Interviewer: The target is an N-acetylmuramoyl-L-alanine amidase family protein from Clostridium.

Target sequence: MKIGIDINDSVISNQIKEKLKDYEYQVVDICLKNIRSIGEEVFRKAILVNASRLDFFLSIKILEKENSIKIYYEENGLSKKISYEILKKLKELQLKDISLENGEDFYLIKNTDVPTILIKINLKALNINKEILGQKIIECIKCIDNIS

Starting minibinder: GLSREERRREAREFLREFFELLGPQWLGQPIDRSRYSPPVRRFLDMSSEEQRAEARRLERELRPELAARQ

Designer: Every structure and every effect of a change here is computed, not measured.

Interviewer: Would you expect R69A in the binder to destabilise the complex?

Designer: Yes, it is predicted to be less stable. R69, in helix 3, forms a salt bridge with target E40 and a backbone hydrogen bond to target R36. With alanine, no reliable binding arrangement emerges, perhaps because so short a side chain cannot reach E40.

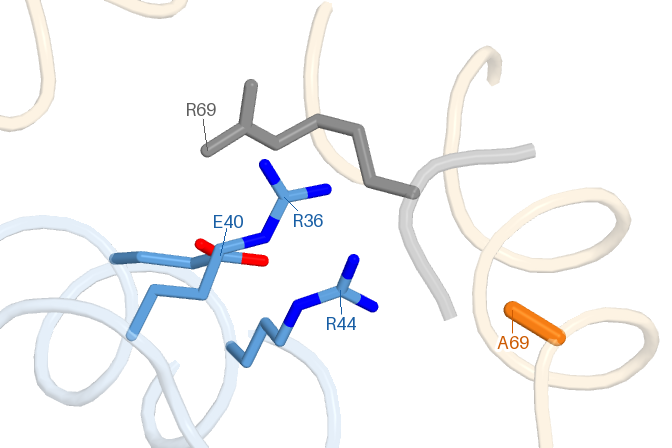
R69A overlaid on the parent's pose, with the old side chain gray, the new one orange and target R36, E40 and R44 blue. These views use one predicted model apiece and draw its polar contacts as dashes; only those that persist from model to model count as bonds in the text.

Interviewer: Is the R69W candidate predicted to be a poorer binder than the parent?

Designer: No, a better one in the prediction, so it becomes the parent. Arginine pairs with target E40 but also sits near the target's positive R36 and R44. Tryptophan rests against E40, probably preserving useful contact without that repulsion.

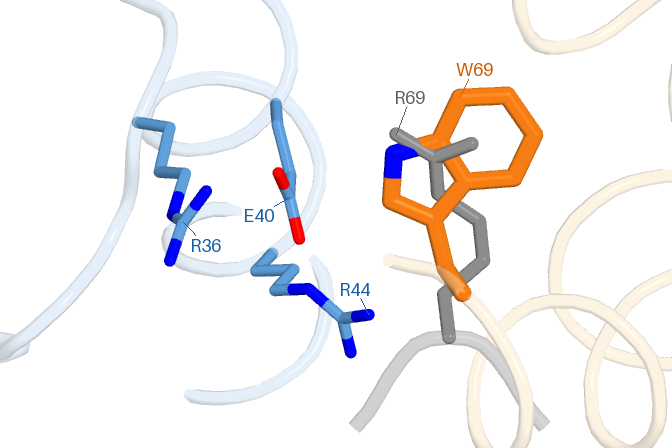
R69W beside target R36, E40 and R44.

Interviewer: Would you expect Q51L to loosen the binder's hold?

Designer: Yes, the modelled hold loosens. Q51, in helix 3, hydrogen-bonds to target K110, whereas leucine only lies against target Y107, K110 and N111. New contacts form nearby, but binder F18 and A55 leave Y107, and binder R52 loses its salt bridge to target E74. This spot seems to suit a polar side chain.

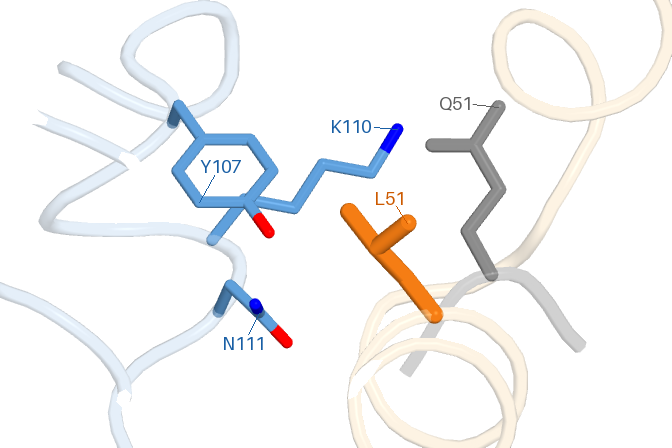
Q51L among target Y107, K110 and N111.

Interviewer: Would Q25F with A55R be a predicted gain or loss for binding?

Designer: A large predicted loss, with no convincing placement on the target. In the parent, Q25 in helix 1 hydrogen-bonds to the backbone of target D105 and Y107, while A55 in helix 3 touches target Y107 and N111. Phenylalanine's side chain cannot make those bonds, and arginine may be too bulky, but neither change can be blamed separately.

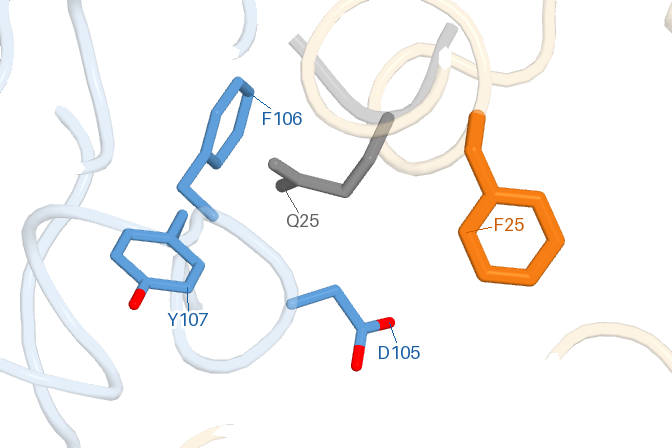
Q25F with target D105, F106 and Y107.

Interviewer: Does F18L with G23A weaken or strengthen the modelled grip?

Designer: It strengthens the modelled grip, and both helix 1 changes carry forward. L18 keeps phenylalanine's contact with target F43 but gives up target Y107, which the binder's own F43 now meets. G23 only grazes target I38 and G39, while A23 settles against I38. Better nonpolar fit may outweigh the polar bonds that binder R52 loses, though the credit cannot be divided between the changes.

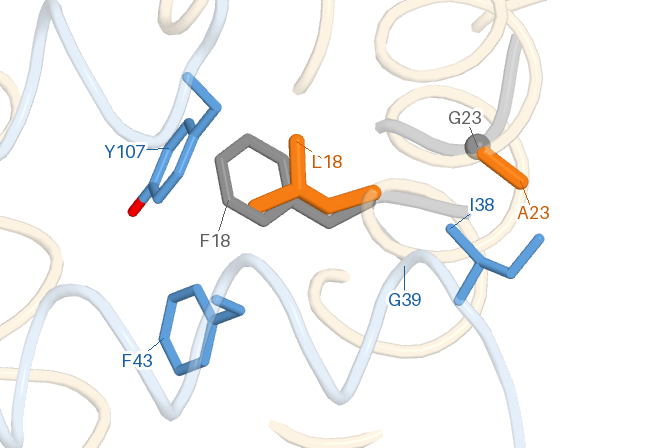
F18L and G23A with target I38, G39, F43 and Y107.

Interviewer: Assume A55L is introduced. Is binding predicted to drop?

Designer: Yes, it is predicted to drop sharply. Binder A55 now sits against target F43, and with leucine the binder has no dependable placement. The space probably accommodates little more than a methyl group.

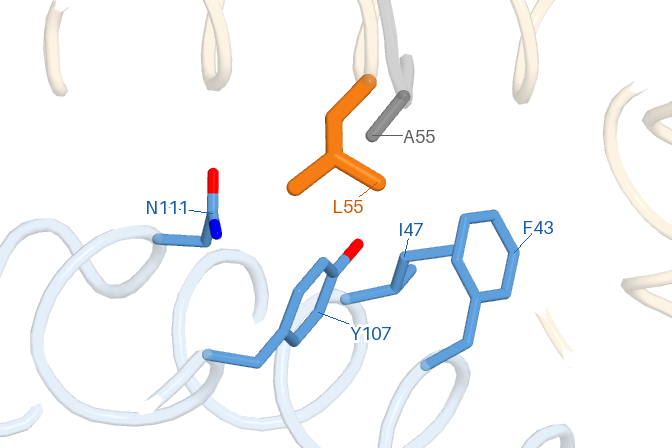
A55L near target F43, I47, Y107 and N111.

Interviewer: Would you expect F19Q to destabilise the complex?

Designer: Yes, computed stability falls. F19, in helix 1, covers target G39, E40 and F43. Glutamine keeps the first two but loses F43, as does binder A55. Binder R52 gains polar bonds, including a salt bridge to target D113, which apparently cannot replace the aromatic packing.

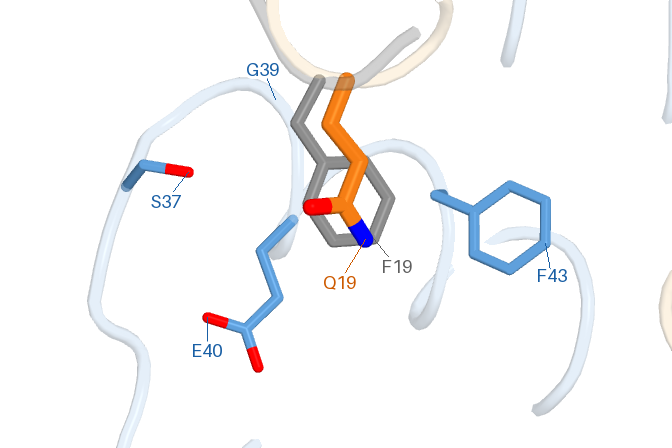
F19Q beside target S37, G39, E40 and F43.

Interviewer: Is the L44S candidate expected to bind more poorly than the parent?

Designer: Yes, it is predicted to be far poorer, with no trustworthy bound arrangement. L44, in helix 2, only brushes target K110, so its target contacts do not explain this. It may support the binder's own fold.

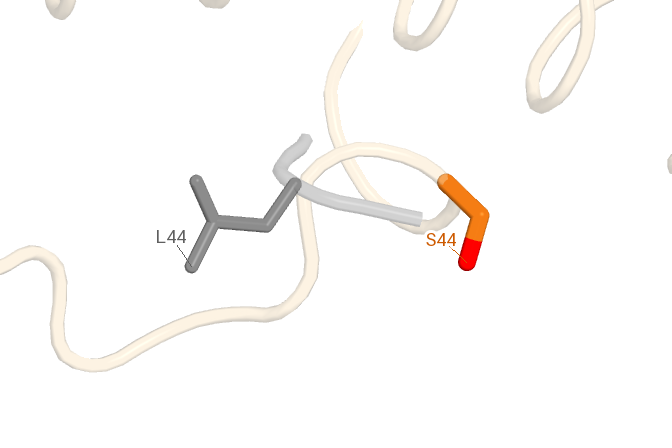
L44S overlaid on the parent's pose, with no target residue close enough to draw.

Interviewer: Would you expect Q51F to loosen the hold?

Designer: Yes, the predicted hold loosens greatly. Binder Q51 now touches target K110 and hydrogen-bonds to target N111, while phenylalanine leaves the binder's placement uncertain. Like leucine, it removes the hydrogen-bonding amide, and its rigid ring may also crowd the site.

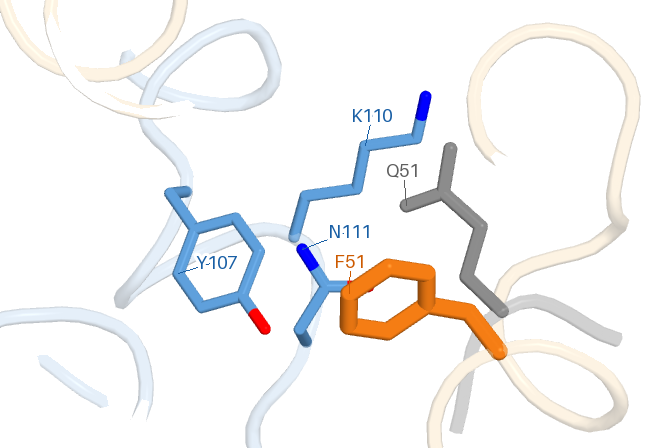
Q51F among target Y107, K110 and N111.

Interviewer: Would L18I be a gain or a loss for computed binding?

Designer: A large computed loss. Both side chains touch target F43; elsewhere, binder L58 gains that contact and binder R52 leaves target D113. These shifts hardly explain the size. Isoleucine branches nearer the backbone, which may suit the helix less well.

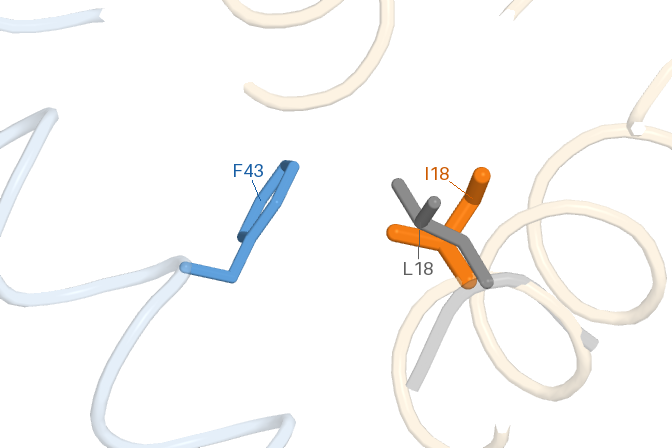
L18I against target F43.

Interviewer: Does L44E weaken or strengthen the predicted grip?

Designer: It weakens the predicted grip severely, and no clear binding mode remains. Leucine's faint contact is with target K110, yet a negative charge brings no evident benefit. With serine also failing, binder position 44 probably needs a hydrophobic side chain.

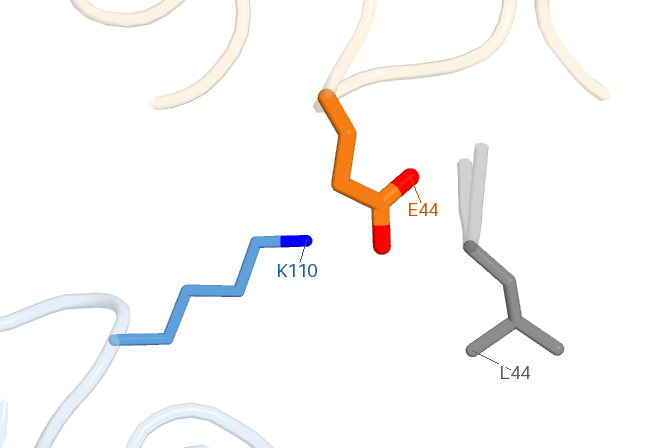
L44E overlaid on the parent's pose, near target K110.

Interviewer: Suppose L15S is introduced. Is binding predicted to drop?

Designer: Yes, it is predicted to drop. L15, in helix 1, leans on target F43, while serine makes no lasting target contact. Binder L58 picks up contact with that ring, apparently without making up the difference.

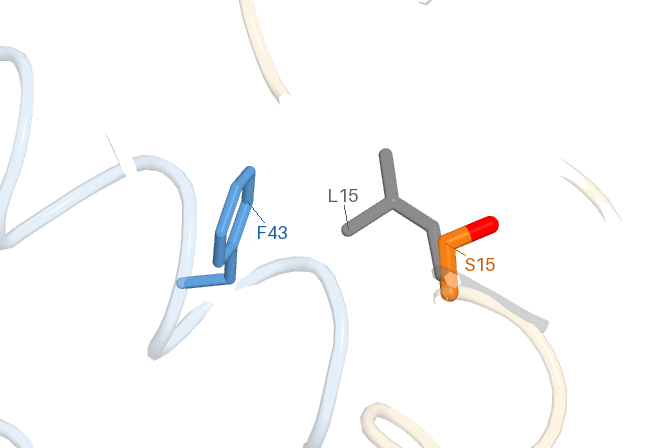
L15S near target F43.

Interviewer: Would you expect L22S to destabilise the complex?

Designer: Yes, the modelled complex is much less stable. L22, in helix 1, lies against target G39 and Y107; with serine, the binder cannot be placed reliably. A small polar group probably leaves a gap in the nonpolar surface.

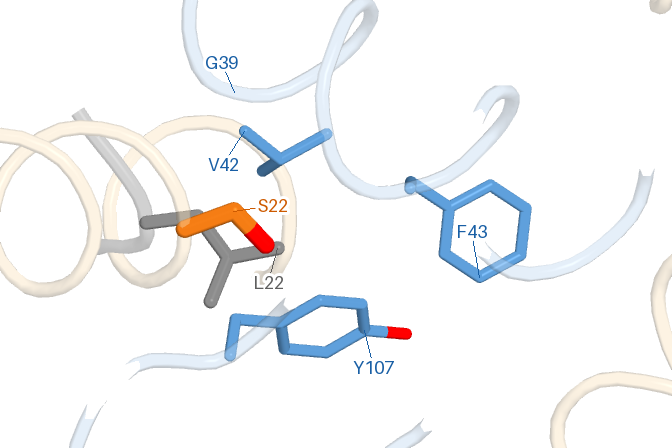
L22S with target G39, V42, F43 and Y107.

Interviewer: Is the L15Y candidate a poorer predicted binder than the parent?

Designer: Yes, far poorer in the prediction. Tyrosine touches target F43 as leucine does, but binder Q25 loses its hydrogen bond to the backbone of target Y107. The larger ring may shift helix 1. Together with serine, it suggests a preference for a medium-sized nonpolar residue.

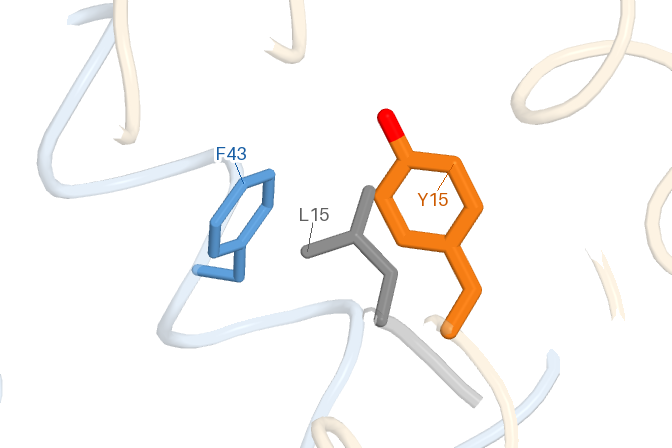
L15Y against target F43.

Interviewer: Would you expect P24L to loosen the hold?

Designer: No, the predicted hold tightens, and this candidate becomes the parent. Neither residue steadily touches the target, so any effect is probably indirect. Binder Q25 gains contact with target F106, while binder L22 and R52 leave target G39 and D113, respectively. Replacing proline, which constrains the backbone, may let helix 1 settle better.

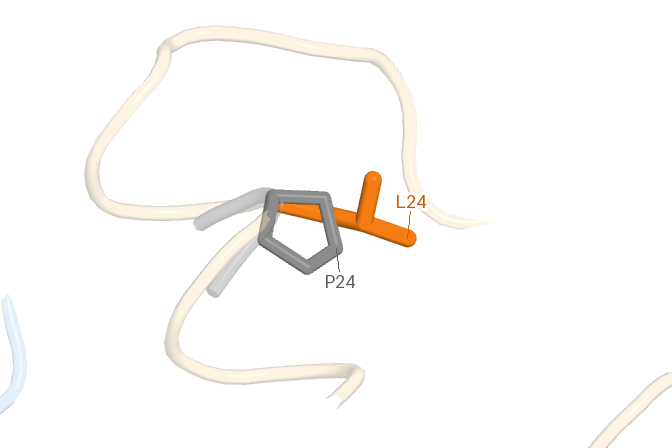
P24L, with no target residue close enough to draw.

Interviewer: Would Q51R with A55I be a gain or a loss for modelled binding?

Designer: A large modelled loss, which the contacts scarcely explain. R51 keeps the hydrogen bond to target N111, I55 keeps alanine's contacts with target F43 and I47, and only binder R52's packing against N111 disappears. Extra bulk may be responsible, at either position or both.

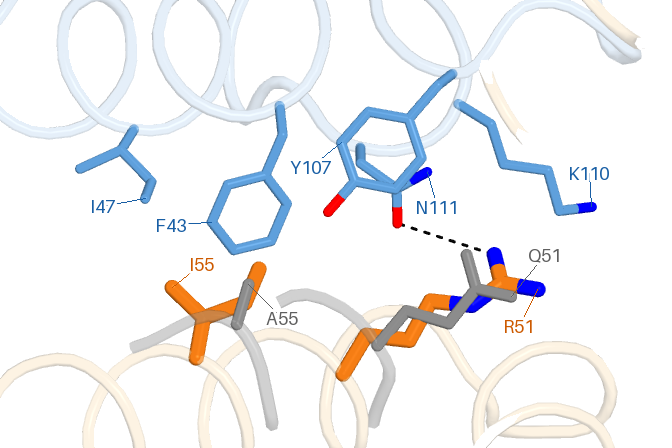
Q51R and A55I with target F43, I47, Y107, K110 and N111.

Interviewer: Does L27E, together with F43I in the binder, weaken or strengthen the expected grip?

Designer: The expected grip weakens. Binder L27 touches target I38, and binder F43, in helix 2, touches target Y107; neither replacement holds a steady contact. Other contacts rearrange, with binder A23 also leaving I38. Lost nonpolar packing is a plausible cause, but the two changes cannot be separated.

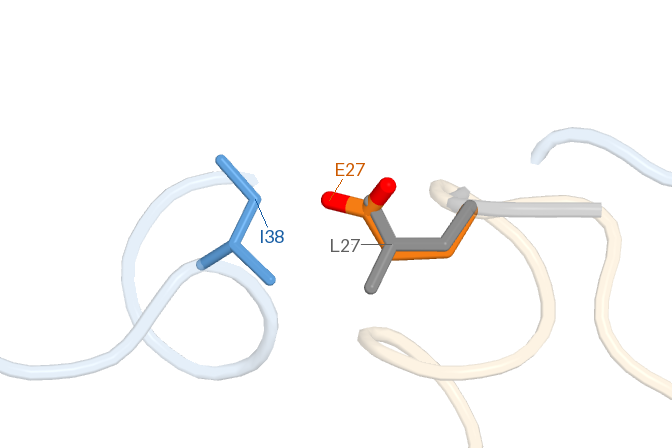
L27E near target I38.

Interviewer: Which design is best overall?

Designer: The one carrying F18L, G23A, P24L and R69W, which is predicted to bind far better than the start, with a confidently modelled interface.

Final sequence: GLSREERRREAREFLRELFELLALQWLGQPIDRSRYSPPVRRFLDMSSEEQRAEARRLERELRPELAAWQ

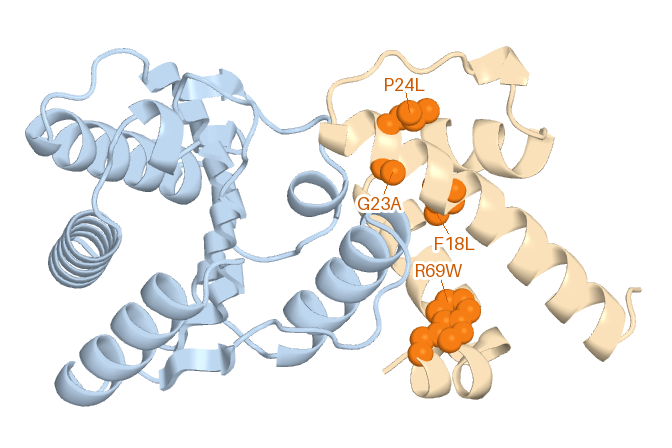
The whole final complex, with the target pale blue, the binder pale orange and the side chains changed from the start as orange spheres.

Interviewer: What does this target want from a binder?

Designer: The predictions favor a closely fitted nonpolar face over target I38, F43 and Y107. On the binder, that means leucines at 15, 18 and 22 and phenylalanine at 19, supported by A23, L27 and F43. Binder W26, though never varied, reaches across target I38, K61, F106, L118 and K120.

Around that face, they favor hydrogen-bonding glutamines at binder positions 25 and 51, small alanine at 55, and tryptophan at 69 against target E40. The evidence for binder positions 23, 25, 27 and 43 comes only from paired changes. Leucines at 24 and 44 are also preferred, despite little or no target contact.

In the binder, the predictions argue against polar replacements at 15, 19, 22 and 44, hydrophobic ones at 51, and added bulk at 55. Shape appears to matter as well as contact: tyrosine at 15 and isoleucine at 18 still reach target F43, yet both are predicted to bind far worse.